# Reshaping a nanobody against a Yersinia lysozyme inhibitor

The surface covered by this nanobody was a stretch of β-sheet with exposed aromatic rings and lysines, bordered by an alanine-rich loop and an acidic turn. It belonged to the membrane-bound lysozyme inhibitor of C-type lysozyme from *Yersinia enterocolitica*. All structures and changes in binding described here came from computation, not experiment.

Target sequence: CSLVQPKNETLHYQCGGTKLTVMQDNKQDKVSLVLDGKQLTLPQVRAASGAKYSDNHYTFWSKGNTAFVERDEKVIINDCRLLTTPNDSILQGEDR

Starting nanobody: EVQLVESGGGLVQPGGSLTLSCAASGFTLSASYRAWYRQAPGKKRELVAGIIGTHMIEYMDSVKGRFTISRDNAKNSVYLQMNSLRAEDTAVYYCAAESARSTGGLDYWGQGTLVTVSS

Predicted starting complex, target first:
């Protein structure tokens, strides 16, 4: 292997009792996800910490293996943890 | 309009403890990044601790294990528990915040509270 290219990735999160699938487009610096039966595409915006993707209404904000979703100044999906494989509940790097 | 007010600074001996508080007013910032920065005379302002939402926490290396950030969304407040204080922790400590809707980073800053660690 000589070259690693940025590529689109599908990220699977466990958010309490709910799963969230986020499609990351690293070529265009945006993410896509489905909420409330609607597909959302959120461009990356400047943030002091973490990676933040937002339109005028929704924000997906991640740091490391964790994330949340906000709509209109209220958290609507919280405590998301990135899964490494199907059925994983917590990614490694969290200490016991 | 959002205002941030720090409190809890003061003079303390090396090895002592202080708790800093930052109350926000205007509207609730529960989906925000809240952070403590500090600036010693003649030095650059530096991040001390930050929290995004409820659980995404970061610390600068020199304070890990000694300082703890926490937030109380019901009081729209964040706290910095500072233990085992050293002379090098002497600085003005600033509370800062970035809302989820912000596109330009940290939007709000407090006036600062002075912490002096000296015998």
């Amino acid at each position: 292997c000589s070259l690693v290219q940025p590529k689109n990735e599908t990220l699977h999160y466990q958010c309490g009792g709910t799963k969230l699938t986020v499609m990351q487009d690293n070529k265009q610096d945006k993410v896509s996800l489905v909420l409330d039966g609607k597909q959302l595409t959120l461009p990356q915006v400047r943030a002091a910490s973490g990676a933040k993707y937002s339109d005028n209404h929704y924000t997906f904000w991640s740091k490391g293996n964790t994330a949340f979703v906000e709509r209109d100044e209220k958290v609507i999906i919280n405590d998301c943890r990135l899964l490494t494989t199907p059925n994983d509940s917590i990614l490694q790097g969290e200490d016991r | 309009e959002v205002q941030l007010v720090e409190s809890g600074g003061g003079l303390v001996q090396p090895g002592g403890s202080l708790t800093l508080s930052c109350a926000a007013s205007g509207f609730t910032l529960s989906a925000s990044y809240r952070a403590w920065y500090r600036q010693a005379p003649g030095k650059k302002r530096e991040l001390v601790a930050g929290i995004i939402g409820t659980h995404m926490i970061e610390y600068m290396d020199s304070v890990k294990g000694r300082f703890t950030i926490s937030r109380d969304n019901a009081k729209n407040s964040v706290y910095l528990q500072m233990n085992s204080l050293r002379a090098e922790d002497t600085a003005v400590y600033y509370c800062a915040a970035e809302s989820a809707r912000s596109t330009g980073g940290l939007d709000y800053w407090g006036q600062g509270t002075l912490v002096t660690v000296s015998s």

Residues were numbered sequentially along each chain, without an antibody scheme. In the starting model, the nanobody's Tyr33 in CDR1 and Ile52 in CDR2 lay against target Trp61, while its Glu58 and Glu98 formed salt bridges with target Lys63 and Lys52, respectively. Each candidate carried substitutions in the best nanobody so far, called the parent, and was judged against it.

## CDR3 and the alanine-rich loop

The first candidate changed serine 102 to glycine and threonine 103 to aspartate, and was predicted to bind worse. In the parent, the backbone of Ser102 had hydrogen-bonded to target Lys52, and Thr103 had rested on target Val45. The candidate could not be placed reliably. A floppier loop or a charge beside valine might have been responsible.

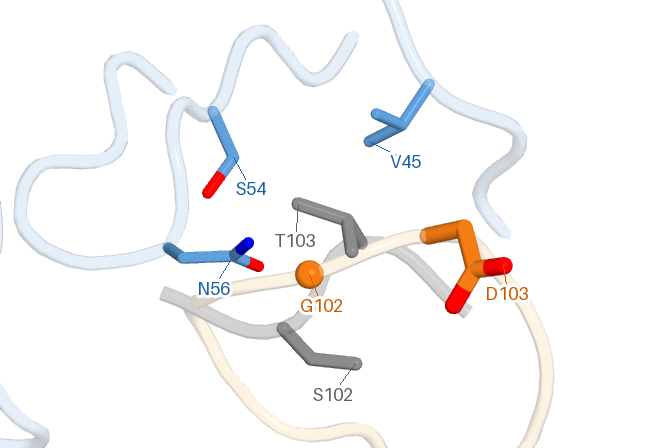
Serine 102 to glycine and threonine 103 to aspartate near target Val45, Ser54 and Asn56, with the parent overlaid on the new pose, old side chains gray, new ones orange and target residues blue. The close-ups each come from a single predicted structure, whose polar contacts are dashed; a bond that most other predictions lack is treated as absent in the text.

Changing glycine 105 to aspartate was disfavored by the calculation. The glycine had only grazed target Arg46, Ala47 and Ala48, whereas the aspartate lay against Ala48 and bonded to its backbone. Some contacts appeared elsewhere, but the nanobody's His55, Ala100 and Thr103 lost theirs with target Asp79, Glu70 and Val45. Making room for the side chain may have shifted the wider interface.

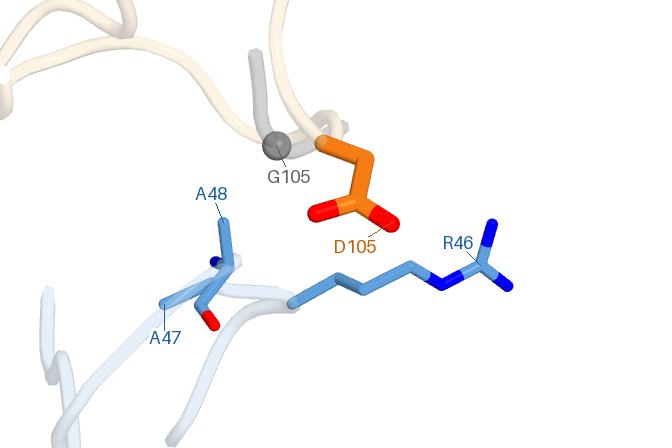
Glycine 105 to aspartate beside target Arg46, Ala47 and Ala48.

## CDR1, CDR2 and the face of the sheet

Leucine 29 to serine, together with isoleucine 52 to leucine, was predicted to strengthen binding, and this candidate became the parent. Leu29 had made no lasting contact, while Ser29 just reached target Glu73. Leu52 kept the isoleucine's packing against target Trp61, Lys63 and Phe68, though not Ser49. Leucine's branching may have suited the aromatic patch, or serine the acidic rim, but neither was tested alone.

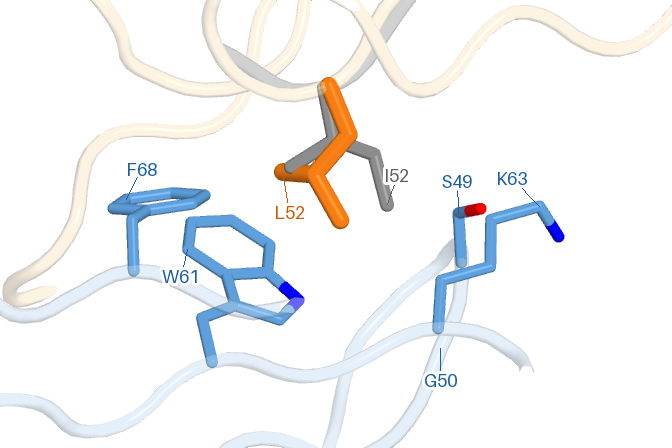
Isoleucine 52 to leucine among target Ser49, Trp61, Lys63 and Phe68.

The substitution of serine 30 to arginine was expected to enhance affinity and was carried forward. Serine had had no stable partner, and arginine only brushed target Glu73. So light a contact explained little, although a positive charge near the acidic turn could have helped at a distance.

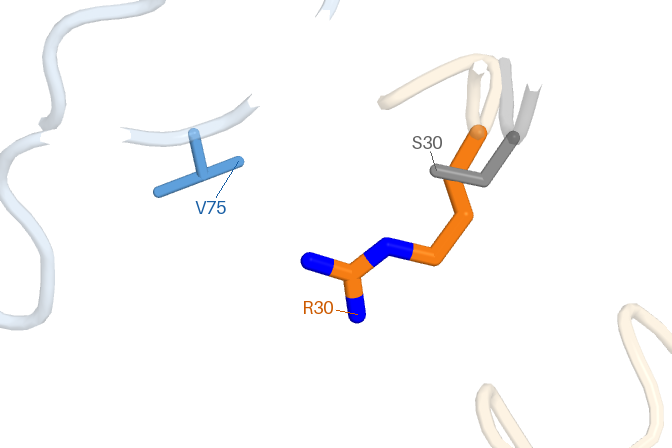
Serine 30 to arginine, shown with target Val75.

With glutamate 98 to tryptophan and threonine 103 to phenylalanine, both in CDR3, the nanobody was predicted to bind far worse. Glu98 had paired with target Lys52, bonded to the backbone of Ala48 and lain against Ala47 and Trp61. No dependable arrangement emerged for the new complex. Tryptophan could not replace a salt bridge, though the larger ring at 103, where threonine had met target Val45, may also have contributed.

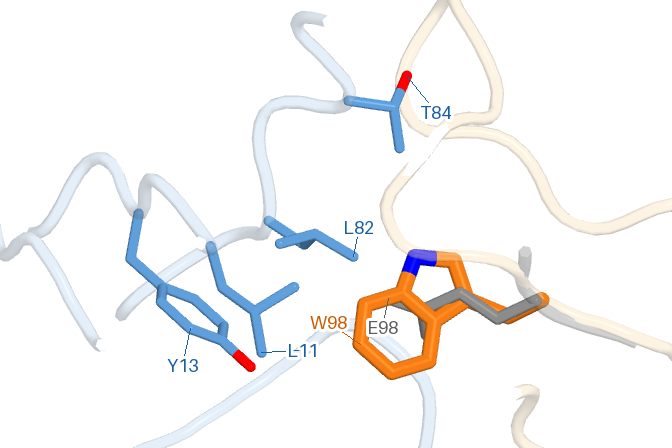
Glutamate 98 to tryptophan with target Leu11, Tyr13, Leu82 and Thr84, the parent overlaid on the new pose.

In CDR1, threonine 28 to asparagine plus serine 32 to arginine was predicted to weaken binding. Position 28, previously unengaged, gained a hydrogen bond to the backbone of target Glu73. Arg32 kept serine's contacts with target Trp61 and Phe68, reached Val75, and turned a hydrogen bond with Glu70 into a salt bridge. However, the nanobody's Leu52 left target Phe68, and its Arg101 lost a backbone bond to Glu73. The long arginine perhaps crowded a site that serine already fitted.

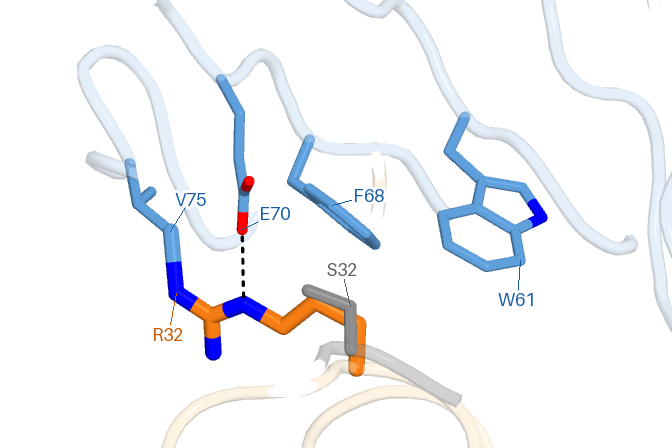
Serine 32 to arginine beside target Trp61, Phe68, Glu70 and Val75.

Glycine 53 to leucine, in CDR2, was predicted to be tolerated, with binding essentially unchanged, so the parent stayed. Where glycine had scarcely met target Phe68, leucine covered both Phe68 and Val75. Among other shifts, the nanobody's Ser32 came off Phe68 and its Leu52 off Lys63, so gains and losses may have cancelled.

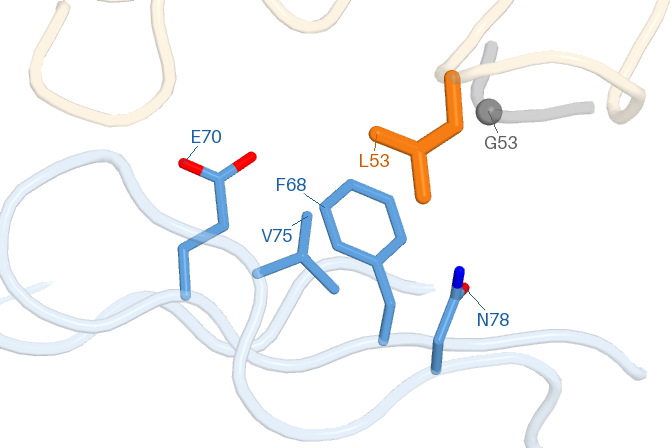
Glycine 53 to leucine near target Phe68, Glu70, Val75 and Asn78.

Combining glycine 53 to phenylalanine with alanine 100 to asparagine was expected to reduce affinity. Phe53 spread over target Phe68, Val75 and Asn78. In CDR3, Asn100 gained a hydrogen bond to target Glu70 but gave up alanine's backbone bonds to Thr59 and Glu73. The nanobody's Arg101 also lost its salt bridge to Glu73, which Arg30 now engaged. Disturbing CDR3 could have outweighed the new packing, but the phenylalanine could not be ruled out as the cause.

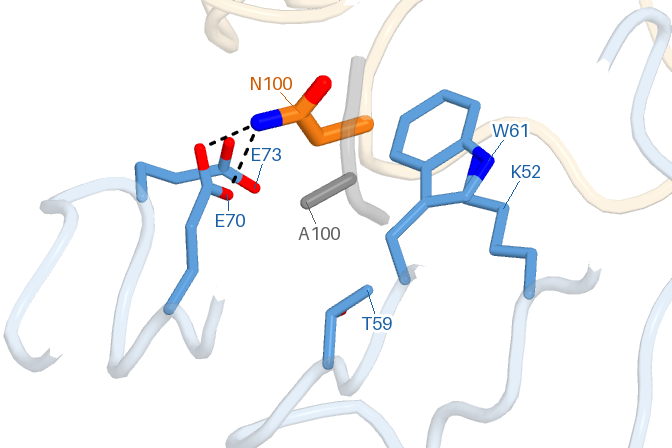
Alanine 100 to asparagine among target Lys52, Thr59, Trp61, Glu70 and Glu73.

## Around target Trp61 and Val45

A candidate carrying leucine 52 to glycine and glutamate 98 to tyrosine was strongly disfavored by the calculation. It lacked both the side chain that had covered target Trp61, Lys63 and Phe68 and the carboxylate that had paired with Lys52. Its position on the target was uncertain, and either loss might have sufficed.

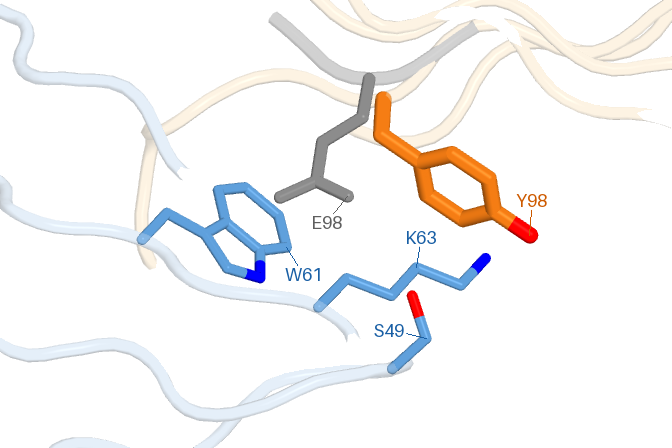
Glutamate 98 to tyrosine with target Ser49, Trp61 and Lys63, the parent overlaid on the new pose.

Tyrosine 33 to serine, paired with threonine 103 to aspartate, was predicted to be severely damaging. The tyrosine ring had lain across target Ala48, Ser49 and Trp61, a space serine was probably too small to fill. Aspartate again put a charge at the position that had touched target Val45. The model gave no trustworthy view of the new contacts.

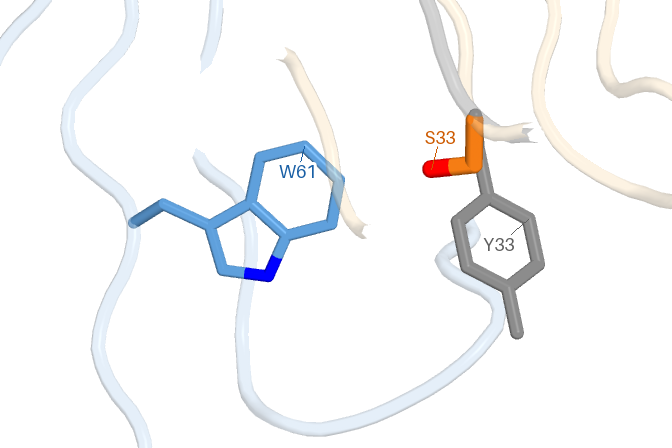
Tyrosine 33 to serine with target Trp61, the parent overlaid on the new pose.

At the same positions, tyrosine 33 to asparagine and threonine 103 to tryptophan were expected to reduce affinity sharply. Again no convincing complex replaced the parent's packing around target Trp61 and Val45. Removal of the tyrosine ring was a plausible common cause, but both candidates had also lost Thr103.

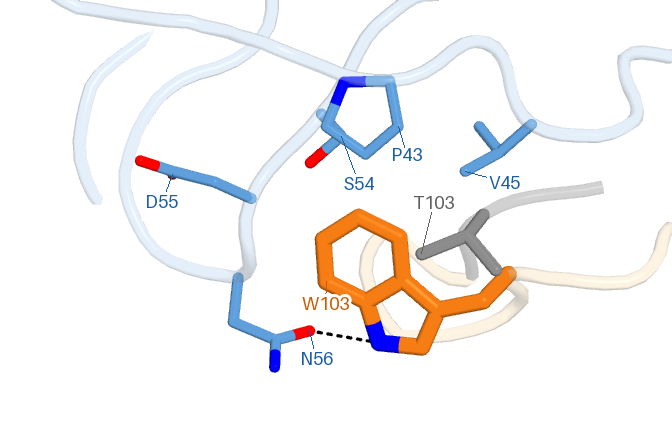
Threonine 103 to tryptophan near target Pro43, Val45, Ser54 and Asn56, the parent overlaid on the new pose.

## CDR3 and the acidic turn

Changing alanine 100 to tyrosine and serine 102 to glutamine was predicted to weaken binding greatly. Tyr100 kept backbone bonds to target Lys52 and Thr59 and extended its packing to Asp72 and Glu73. Gln102 traded serine's backbone bond to target Lys52 for contacts with Val45, Ser54 and Asn56. CDR1 found new partners too, but its Ser32 lost hold of target Trp61, Phe68 and Glu70. Added bulk in one loop may thus have displaced its neighbor.

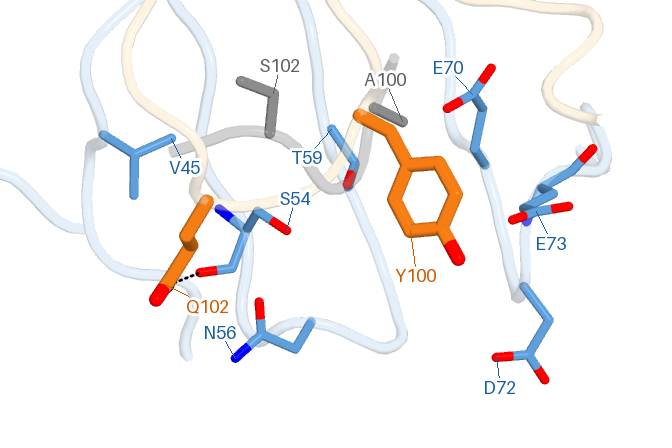
Alanine 100 to tyrosine and serine 102 to glutamine with target Val45, Ser54, Asn56, Thr59, Glu70, Asp72 and Glu73.

Glycine 53 to leucine, this time with serine 99 to threonine, was predicted to be advantageous, and both entered the parent. Leu53 settled on target Phe68, which glycine had hardly reached. Thr99 retained serine's backbone bond to target Lys52 and added a hydrogen bond to Glu73, although the nanobody's Ala100 lost backbone bonds and its Arg101 lost the Glu73 salt bridge. Since Leu53 alone had made little difference, the gain appeared to need Thr99, by itself or in concert with the leucine. Its branched side chain may have steadied the hydroxyl toward the acid.

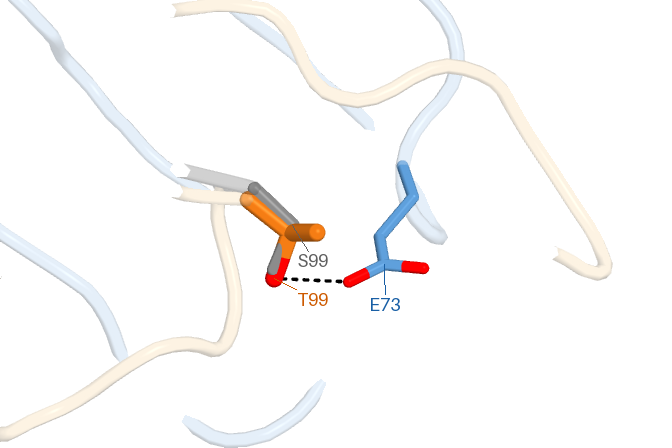
Serine 99 to threonine beside target Glu73.

Arginine 101 to leucine with leucine 106 to tyrosine was predicted, with some doubt, to bind worse, and was not kept. Arg101 had formed a salt bridge with target Asp72 and hydrogen bonds with Asn56 and Glu73, whereas Leu101 merely leaned on the latter two. Tyr106 touched target Ala48 as leucine had. Despite some gains elsewhere, the nanobody's Thr99 lost its bond to Glu73, consistent with this turn preferring polar partners.

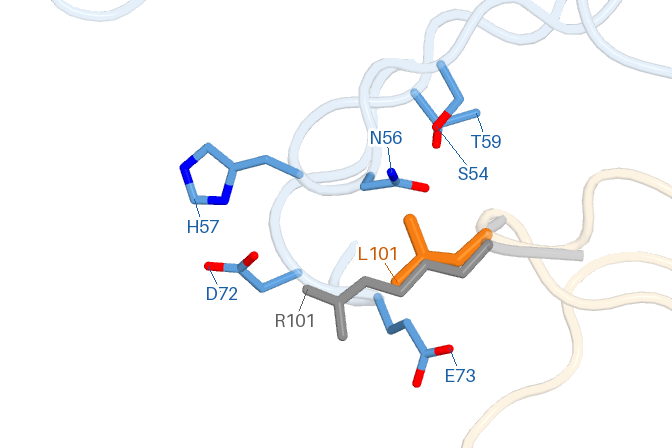
Arginine 101 to leucine near target Asn56, Thr59, Asp72 and Glu73.

## The whole interface

The best design carried leucine 29 to serine, serine 30 to arginine, isoleucine 52 to leucine, glycine 53 to leucine and serine 99 to threonine. It was predicted to bind far better than the starting nanobody, with a confidently modelled interface.

Final nanobody: EVQLVESGGGLVQPGGSLTLSCAASGFTSRASYRAWYRQAPGKKRELVAGILLTHMIEYMDSVKGRFTISRDNAKNSVYLQMNSLRAEDTAVYYCAAETARSTGGLDYWGQGTLVTVSS

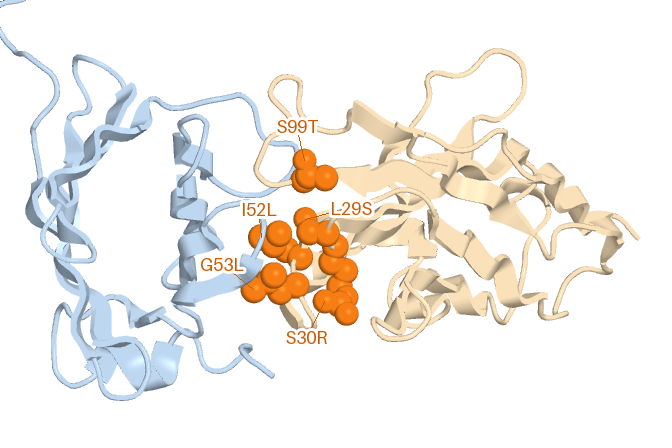
The final complex, with the target pale blue, the nanobody pale orange and side chains that differ from the start as orange spheres.

The predictions favored a binder that covered target Trp61 and Phe68 with an aromatic ring at position 33 and nonpolar side chains at 52 and 56, with room for leucine at 53. Around this core, glutamates at 58 and 98 answered target Lys63 and Lys52, while the CDR3 backbone also held Lys52. The acidic edge of target Glu70, Asp72 and Glu73 was best met by small hydroxyl side chains at 29, 32 and 99, with arginines at 30 and 101.

The calculation most clearly disfavored candidates that replaced the nanobody's Tyr33 or Glu98, or enlarged 100 and 102 together. Those that enlarged Ser32 or replaced Thr103 also lost ground. All of these carried paired substitutions, leaving individual blame uncertain, whereas aspartate at 105 was disfavored on its own. Overall, the predictions favored modest changes that preserved the core over large side chains that gained contacts at their neighbors' expense.